Designing a nanobody against an SSI family serine proteinase inhibitor

The target is an SSI family serine proteinase inhibitor from Streptosporangiaceae.

Target sequence: MKARTKSLVVTVARGEAGTKPQRFALLSCSSALGTHPAPGKACPMLEKAGGDPANLQPDPAVACPMLFDPVTVTASGIWNDAYVRFEHTYGNACQLRAMTGAIFAF

Starting nanobody, numbered sequentially along the chain: EVQLVESGGGLVQPGGSLRLSCAASGYTSSIILMGWYRQAPGKGREFVAAILRSGATNYADSVKGRFTISRDNSKNTVYLQMNSLRAEDTAVYYCAAFTLSEYARLYWGQGTQVTVSS

Predicted structure:
């Protein structure tokens, strides 16, 4: 049985749109050729979410400030033969980290 | 299917410059990321630089400030401008493309040799 592709291009952009990202990574959970700095932390989170960041569970131990400094993230790729397309705007970087852990921490 | 063809490699003295090109052909609308990896003799292939269709870039720490990746979306071509070359930059440089058509794949070119030597 061959391992299926689990690879996402993940982006981070300041503001409310993901069209001009400032940074990105190739997050590969099926190969060693990605560029993400911490796949060992990010990949288990995605496995629990079935490869879809919309299914991630927030960390209830994190309290974030009420600062509005929006950040928009995207994830695009293949997870077990399913296309993944995700885009979401978080109110600030703390909220992003609380909701997504290591996935967009690059 | 995607094909990648590299060019621009050669022999250069330390401190010199080279510009690599990689032309993509085939089903290029599926390409979302293009970049460069390199492989020195007896070592594994390592990441050098990558660029998204949007123009966002990512560089290995060892080349930041010396190498610049760019793309011409109209020609489906990426370039690697390599300045301030050092002996440790000697390697075969491979173009890579990540695609999202029917099955995510990382495609490779044939490689182009860069040699930095006095």
């Amino acid at each position: 049985m061959k391992a299926r592709t689990k690879s996402l291009v993940v982006t981070v952009a300041r503001g409310e749109a993901g069209t001009k990202p400032q940074r990105f990574a190739l997050l590969s959970c099926s190969s060693a050729l990605g560029t993400h700095p911490a796949p060992g932390k990010a990949c288990p989170m995605l496995e629990k979410a079935g490869g879809d960041p919309a299914n991630l569970q927030p960390d209830p131990a994190v309290a974030c400030p009420m600062l509005f400094d929006p950040v928009t993230v995207t994830a695009s790729g293949i997870w077990n033969d399913a296309y993944v397309r995700f885009e979401h705007t978080y109110g600030n970087a703390c909220q992003l980290r609380a909701m997504t852990g290591a996935i967009f921490a690059f | 299917e995607v094909q990648l063809v590299e060019s621009g490699g050669g022999l250069v003295q330390p401190g010199g410059s080279l510009r690599l090109s990689c032309a993509a052909s085939g089903y290029t609308s599926s390409i979302i990321l293009m970049g460069w990896y390199r492989q020195a003799p007896g070592k594994g292939r390592e990441f050098v630089a990558a660029i998204l269709r949007s123009g966002a870039t990512n560089y290995a720490d060892s080349v930041k400030g010396r190498f610049t990746i760019s793309r011409d979306n109209s020609k489906n071509t990426v370039y690697l401008q390599m300045n301030s070359l050092r002996a440790e930059d000697t390697a075969v440089y491979y173009c890579a493309a990540f695609t999202l058509s029917e099955y995510a794949r990382l495609y490779w070119g044939q490689g182009t040799q860069v040699t930095v030597s006095s």

All structures and binding effects described here are computed, not measured.

Round 1. Q: What happens when the binder has threonine in place of Ser54 in CDR2 and glutamine in place of Leu100 in CDR3?
A: The pair is predicted to be harmless but no improvement, so the starting design stays. Thr54 rests on target Pro21, which serine only grazed, and binder Phe98 gains target Gly77. Gln100 gives up leucine's packing on target Ser76 and Gly77 and merely brushes Tyr83 and Arg85. The gains and losses may cancel.

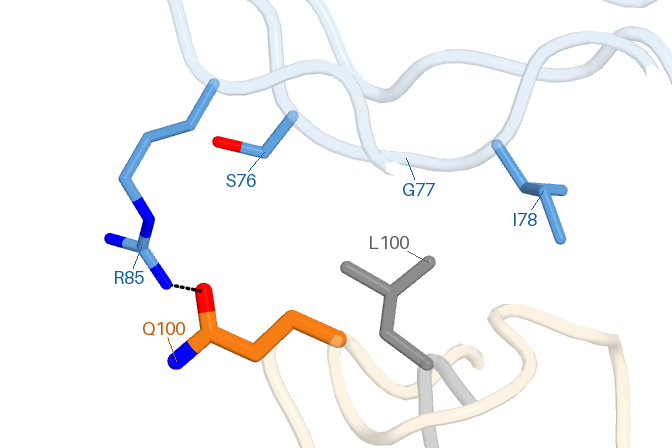
Glutamine in place of Leu100 near target Ser76, Gly77, Ile78 and Arg85, with the old side chain gray, the new one orange and the target's residues blue. Each close-up shows one of several predicted models, with close polar atoms joined by dashes; the description keeps to bonds found in a majority of the models.

Round 2. Q: How does the binder fare with arginine in place of its Leu33 in CDR1 and histidine in place of Phe98 in CDR3?
A: It scores far below the starting design. Binder Leu33 lay against target Phe24, and Phe98 covered target Ser7, Val9 and Leu26, but the variant cannot be placed reliably. Charged or polar side chains probably suit this largely hydrophobic strand surface poorly, though either change could be responsible.

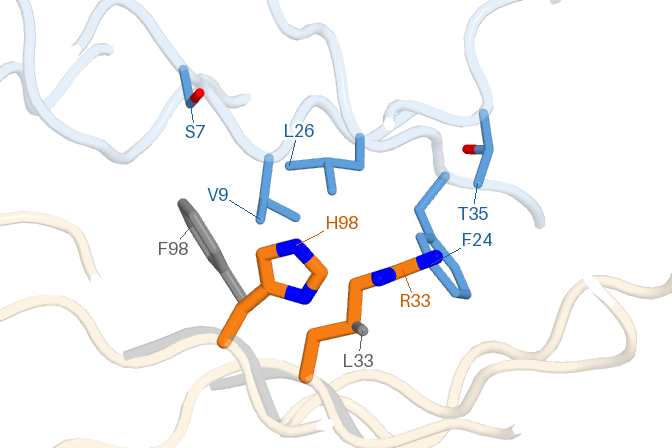
Histidine in place of Phe98 and arginine in place of binder Leu33, overlaid on the earlier pose near target Val9, Phe24 and Leu26.

Round 3. Q: What about isoleucine in place of binder Leu33, with phenylalanine in place of Asn58 in CDR2?
A: These changes are expected to reduce affinity sharply. Both original residues touched target Phe24, and Asn58 also hydrogen-bonded to its backbone. A phenylalanine side chain cannot make that bond, and isoleucine branches closer to the backbone than leucine. Either might matter, but no dependable pose is available to check.

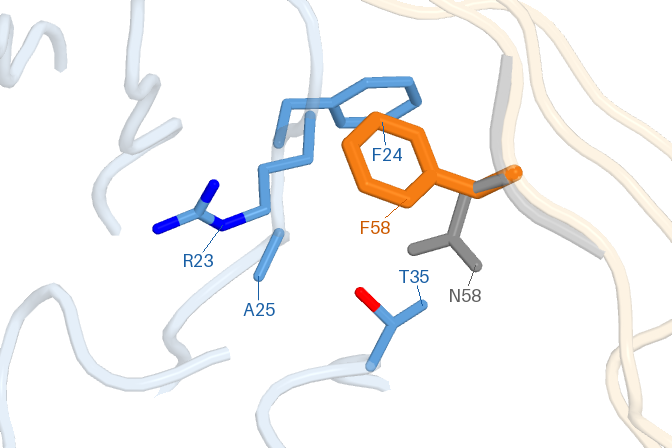
Phenylalanine in place of Asn58, overlaid on the earlier pose near target Arg23, Phe24, Ala25 and Thr35.

Round 4. Q: What does methionine in place of binder Leu33 do by itself?
A: It is expected to enhance affinity, and this becomes the best design so far. Met33 keeps leucine's contact with target Phe24 and also reaches Leu26, while binder Leu100 gains target Tyr83. The longer, flexible side chain plausibly spans the two hydrophobic strand residues without bringing a charge between them.

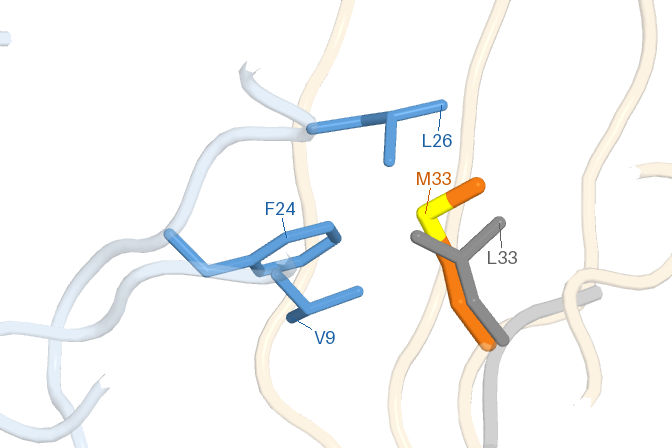
Methionine in place of binder Leu33, beside target Val9, Phe24 and Leu26.

Round 5. Q: What follows from isoleucine in place of Ala50 in CDR2 and aspartate in place of Leu106 in CDR3?
A: The pair is predicted to be very harmful. Ala50 sat against target Phe24 and Leu106 against the target's own Leu33, a loop residue. The variant's binding position is uncertain. Isoleucine may crowd the aromatic ring, or aspartate may put a charge where a hydrophobic partner fits better.

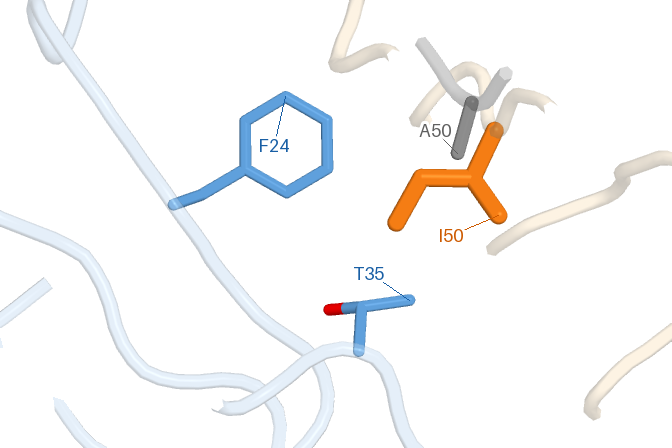
Isoleucine in place of Ala50, with target Phe24 and Thr35.

Round 6. Q: How does CDR2 respond to valine in place of Leu52 and proline in place of Ser54?
A: The variant scores below the best design so far. Val52 still meets target Phe24, Pro54 trades faint contact with target Thr19 and Pro21 for packing against Lys20, and binder Phe98 gains target Gly77. These contacts do not explain the decline, although proline might constrain the loop unfavorably.

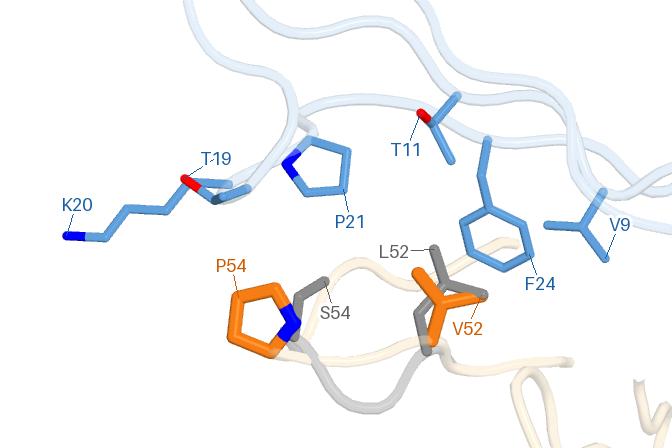
Valine in place of Leu52 and proline in place of Ser54, near target Thr19, Lys20, Pro21 and Phe24.

Round 7. Q: And leucine in place of Ile51 with phenylalanine in place of Ala56, also in CDR2?
A: Together they are expected to reduce affinity greatly. Ile51 only skimmed target Phe24, whereas Ala56 nestled against Pro21 and Phe24. No trustworthy complex emerges for the variant. The new ring may be too large for the site, or Leu51 may alter how the loop is supported.

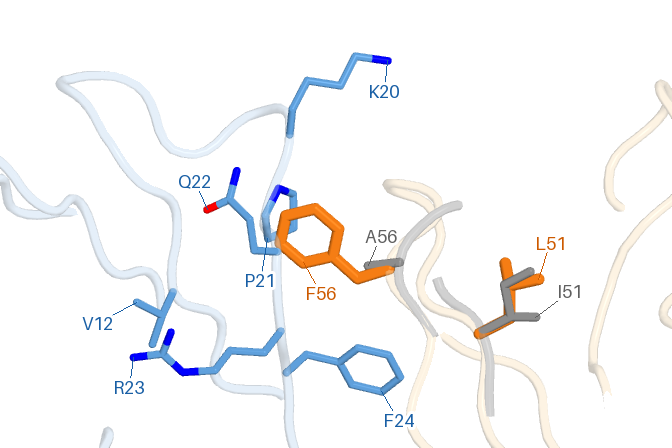
Phenylalanine in place of Ala56 and leucine in place of Ile51, overlaid on the earlier pose near target Pro21 through Phe24.

Round 8. Q: What if leucine in place of Ile51 comes with phenylalanine in place of Leu100?
A: This variant scores far below the best design so far. Position 51 remains at the fringe of target Phe24. Phe100 keeps leucine's contacts with target Gly77 and Tyr83 and adds Ser76 and Arg85, but binder Asn58 loses a hydrogen bond to target Thr35. Leu51 appears in both this round and the previous one, which makes it a suspect without isolating its effect.

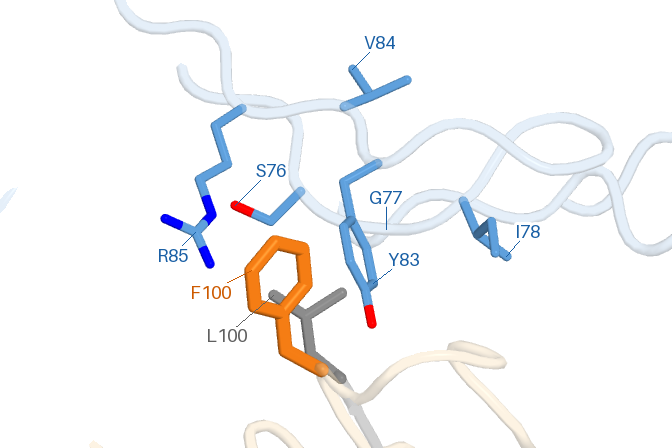
Phenylalanine in place of Leu100, near target Ser76, Gly77, Tyr83 and Arg85.

Round 9. Q: What is the effect of isoleucine in place of Ala56 and proline in place of Leu100?
A: The combination is predicted to be harmful. Ile56 adds target Gln22 and Arg23 to alanine's contacts, and binder Phe98 gains target Gly77. Pro100 holds on to target Gly77 but loses Tyr83. That loss, or a stiffer CDR3 backbone, may outweigh the broader packing in CDR2.

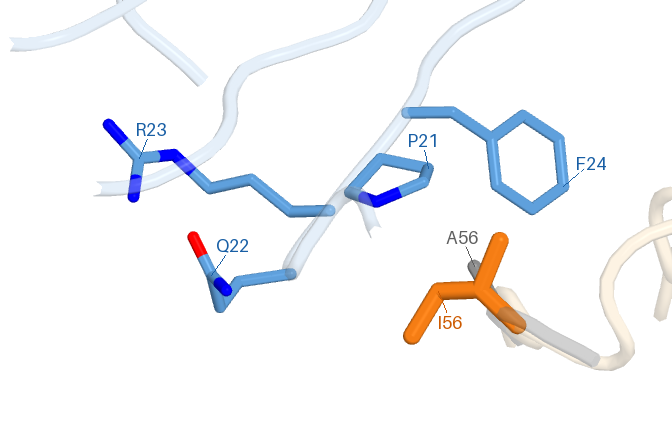
Isoleucine in place of Ala56, beside target Pro21, Gln22, Arg23 and Phe24.

Round 10. Q: How do phenylalanine in place of Leu52 in CDR2 and asparagine in place of Ser101 in CDR3 turn out?
A: They are expected to reduce affinity substantially. Leu52 leaned on target Phe24, and the backbone of Ser101 hydrogen-bonded to target Tyr83. The modelled variant has no reliable placement, so its contacts are unknown. Crowding beside target Phe24 is one possible cause, and a disturbed CDR3 is another.

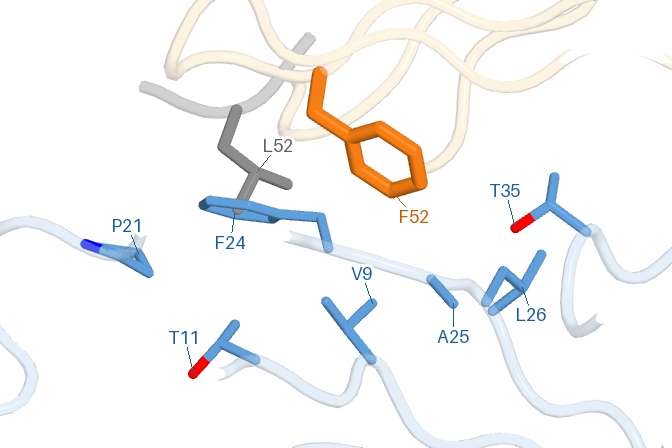
Phenylalanine in place of Leu52, near target Val9, Thr11, Pro21 and Phe24.

Round 11. Q: What about valine in place of Ala56, with glycine in place of Tyr103 in CDR3?
A: The variant scores above the best design so far, and both changes are carried forward with Met33. Val56 extends alanine's reach from target Pro21 and Phe24 to Gln22 and Arg23. Tyr103 scarcely met target Ile78, and Gly103 has no lasting contact. Elsewhere, binder Ile32 gains target Ser76, binder Phe98 gains target Gly77, and the Leu100 backbone hydrogen-bonds to target Tyr83. Valine may fill spare room while glycine lets CDR3 settle, but their contributions cannot be separated.

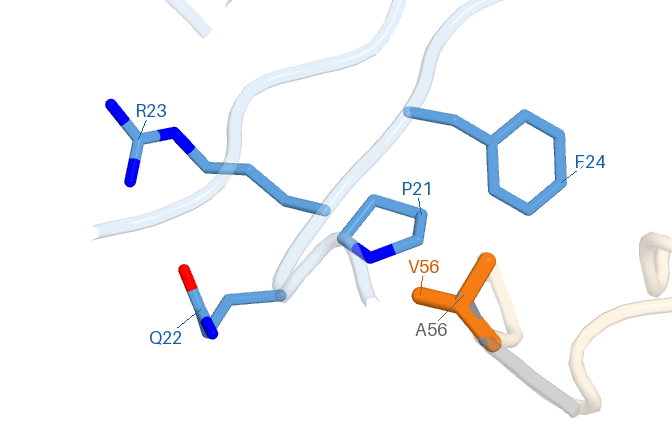
Valine in place of Ala56, beside target Pro21, Gln22, Arg23 and Phe24.

Round 12. Q: What comes of leucine in place of Thr57 in CDR2 and valine in place of Glu102 in CDR3?
A: The changes are predicted to be strongly harmful. Position 57 hardly reaches target Phe24 either way. Glu102 only brushed target Tyr83, whereas the backbones of Val102 and Ser101 now hydrogen-bond to it. Target Ser76 swaps binder Ile32 for Leu100, and binder Val56 loses target Gln22. This mixed picture does not account for so large a drop.

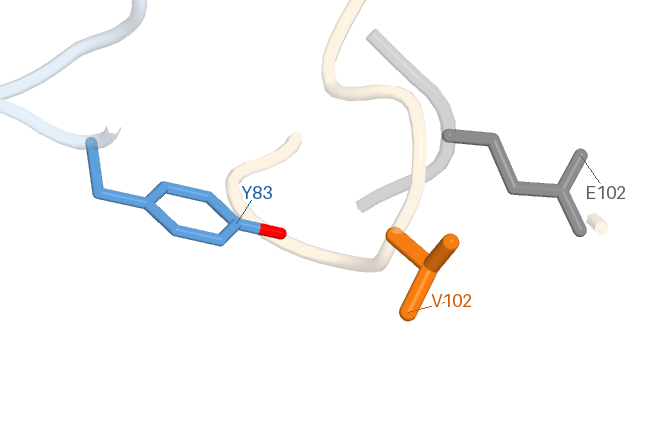
Valine in place of Glu102, beside target Tyr83.

Round 13. Q: How does CDR3 take glycine in place of Phe98 and lysine in place of Leu100?
A: The result scores far below the best design so far. Phe98 spanned target Ser7, Val9, Leu26 and Gly77, while Leu100 met Gly77 and Tyr83 and bonded to the latter through its backbone. The variant finds no convincing pose. Removing the ring probably leaves a hole in the interface, and lysine may add the cost of burying a charge.

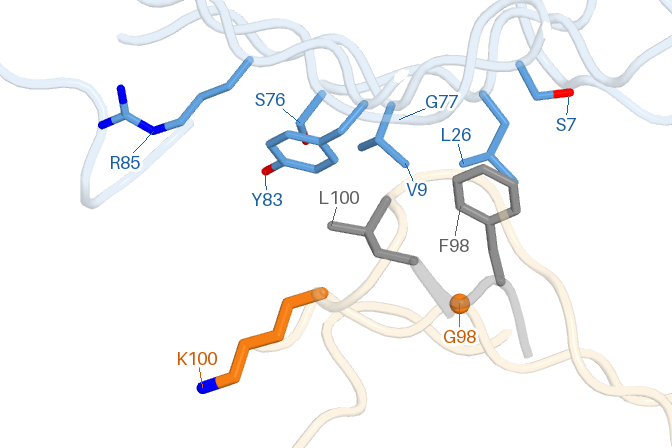
Glycine in place of Phe98 and lysine in place of Leu100, near target Ser7, Val9, Leu26, Gly77 and Tyr83.

Round 14. Q: What happens with phenylalanine in place of Met33 and leucine in place of Val56?
A: The pair is expected to reduce affinity markedly. Phe33 keeps target Leu26 and gains Val9 but leaves Phe24, while Leu56 touches the same residues as valine. Binder Leu100 and Ala104 gain target Ser76 and Gly77 respectively. However, binder Ile32 loses target Ser76, Leu52 loses target Val9, and Asn58 loses its bond to target Thr35. The extra bulk may shift the binder across the surface.

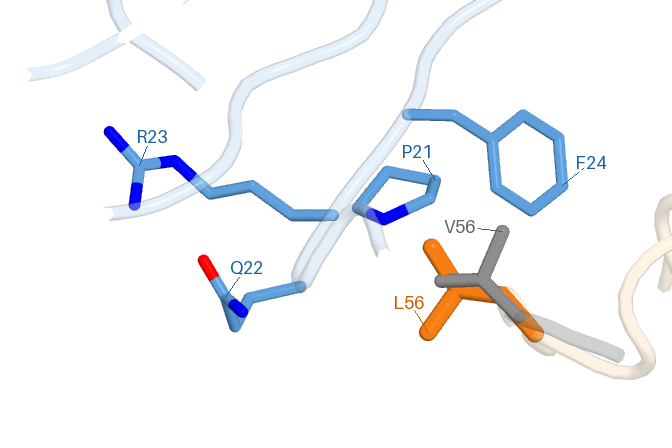
Leucine in place of Val56, beside target Pro21, Gln22, Arg23 and Phe24.

Round 15. Q: How does the binder fare with leucine in place of Ile32 in CDR1 and glycine in place of Ala104 in CDR3?
A: The changes are predicted to be helpful, and both join the best design so far. Leu32 touches target Val9 and Ser76, as isoleucine did. Ala104 had only marginal contact with target Ile78, whereas the Gly104 backbone hydrogen-bonds to target Thr5. Binder Leu100 gains target Ile78 but loses its backbone bond to Tyr83. A second glycine may let CDR3 bend toward Thr5, though leucine's shape could also contribute.

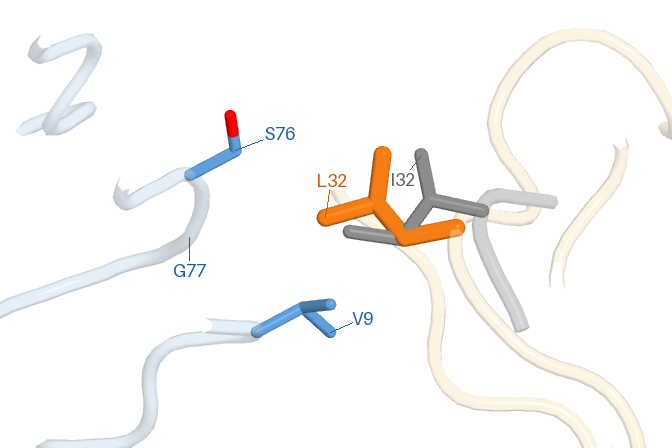
Leucine in place of Ile32, near target Val9, Ser76 and Gly77.

Round 16. Q: What do valine in place of Ile51 and proline in place of Ser54 do?
A: They are expected to reduce affinity by a wide margin. Position 51 still only grazes target Phe24, and Pro54 loses serine's light touch on target Thr19 and Pro21. Binder Arg53 now bonds to the Thr19 backbone and meets Pro21, and Leu100 regains its bond to target Tyr83. Yet binder Leu52 loses target Val9, and Val56 loses target Pro21 and Gln22, suggesting that CDR2 rearranges at the expense of useful packing.

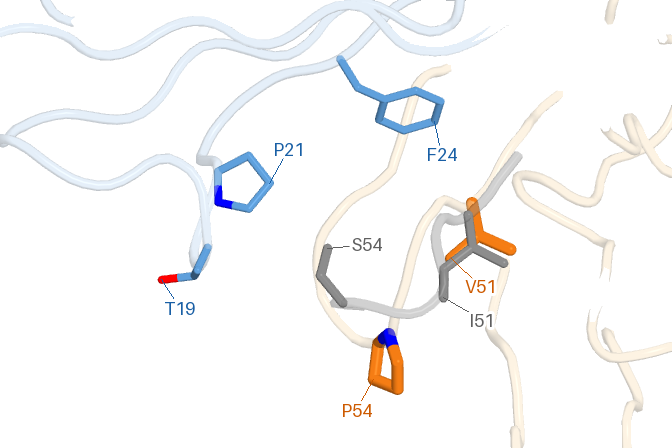
Valine in place of Ile51 and proline in place of Ser54, near target Thr19, Pro21 and Phe24.

Round 17. Q: What about valine in place of Asn58 and leucine in place of Gly103?
A: This pairing is predicted to be highly harmful. Asn58 lay against target Phe24 and hydrogen-bonded to its backbone and to Thr35. In the best design so far, the Gly103 backbone also bonds to target Thr5. The variant's pose is unresolved, but valine lacks asparagine's bonding amide, and leucine may disfavor a turn that glycine allows.

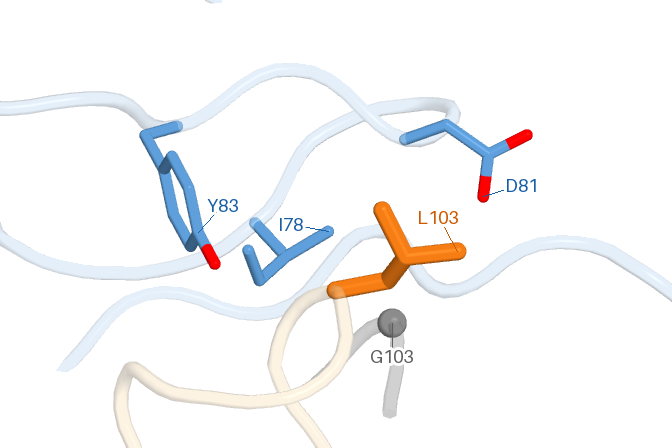
Leucine in place of Gly103, overlaid on the earlier pose near target Ile78, Asp81 and Tyr83.

Round 18. Q: What follows from histidine in place of Val56 and isoleucine in place of Leu100?
A: The variant scores far below the best design so far. His56 hydrogen-bonds to the backbones of target Pro21 and Gln22 but gives up valine's packing on Pro21. Ile100 keeps target Gly77 and Tyr83 and loses Ile78. Binder Leu52 also loses target Val9, and the bonds from binder Asn58 to target Thr35 and binder Gly103 to target Thr5 disappear. The new bonds apparently cannot offset these scattered losses.

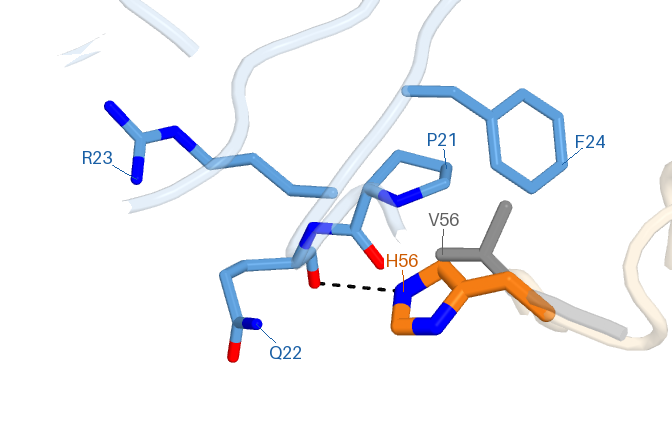
Histidine in place of Val56, beside target Pro21, Gln22, Arg23 and Phe24.

The best design overall comes from round 15 and scores far above the starting nanobody. It carries Leu32, Met33, Val56, Gly103 and Gly104, and its interface is predicted with confidence.

Final sequence: EVQLVESGGGLVQPGGSLRLSCAASGYTSSILMMGWYRQAPGKGREFVAAILRSGVTNYADSVKGRFTISRDNSKNTVYLQMNSLRAEDTAVYYCAAFTLSEGGRLYWGQGTQVTVSS

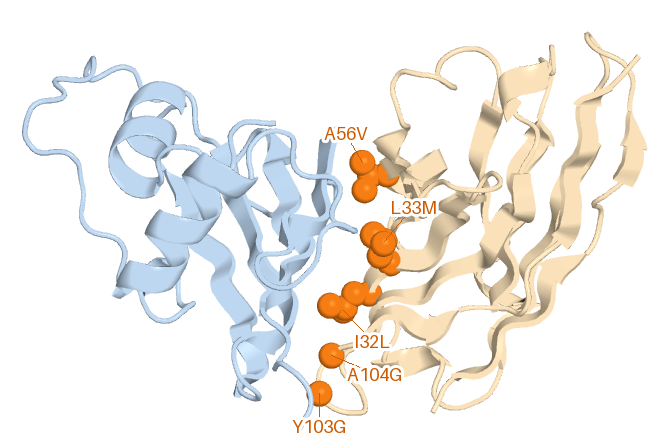
The whole final complex, with the target pale blue, the binder pale orange and the side chains that differ from the start as orange spheres.

Q: What does this target want from a binder?
A: The predictions favor close hydrophobic cover of the target strands bearing Val9, Phe24 and Leu26. The binder supplies it with an aromatic Phe98, leucines at 32 and 52, a small Ala50 and a flexible Met33, the only change shown to help on its own. A compact Val56 lies along target Pro21 through Phe24, and Asn58 offers an amide to the target's Phe24 backbone and Thr35.

Around that core, the favored design keeps binder Tyr37, Leu106 and Trp108 against target Leu33, and binder Phe47 against target Thr35. In CDR3, Leu100 covers target Gly77, Ile78 and Tyr83, although glutamine is tolerated there in one early pairing. Glycines at 103 and 104 present their backbones to target Thr5.

The predictions disfavor designs that put charge at hydrophobic contacts, replace Phe98 or Asn58, add rings at binder positions 33, 52 or 56, alter Ile51, or introduce proline at 54 or 100. These cautions all come from paired changes, so individual blame is uncertain. Extra contacts at one position are a poor guide unless the packing and hydrogen bonds elsewhere are weighed too.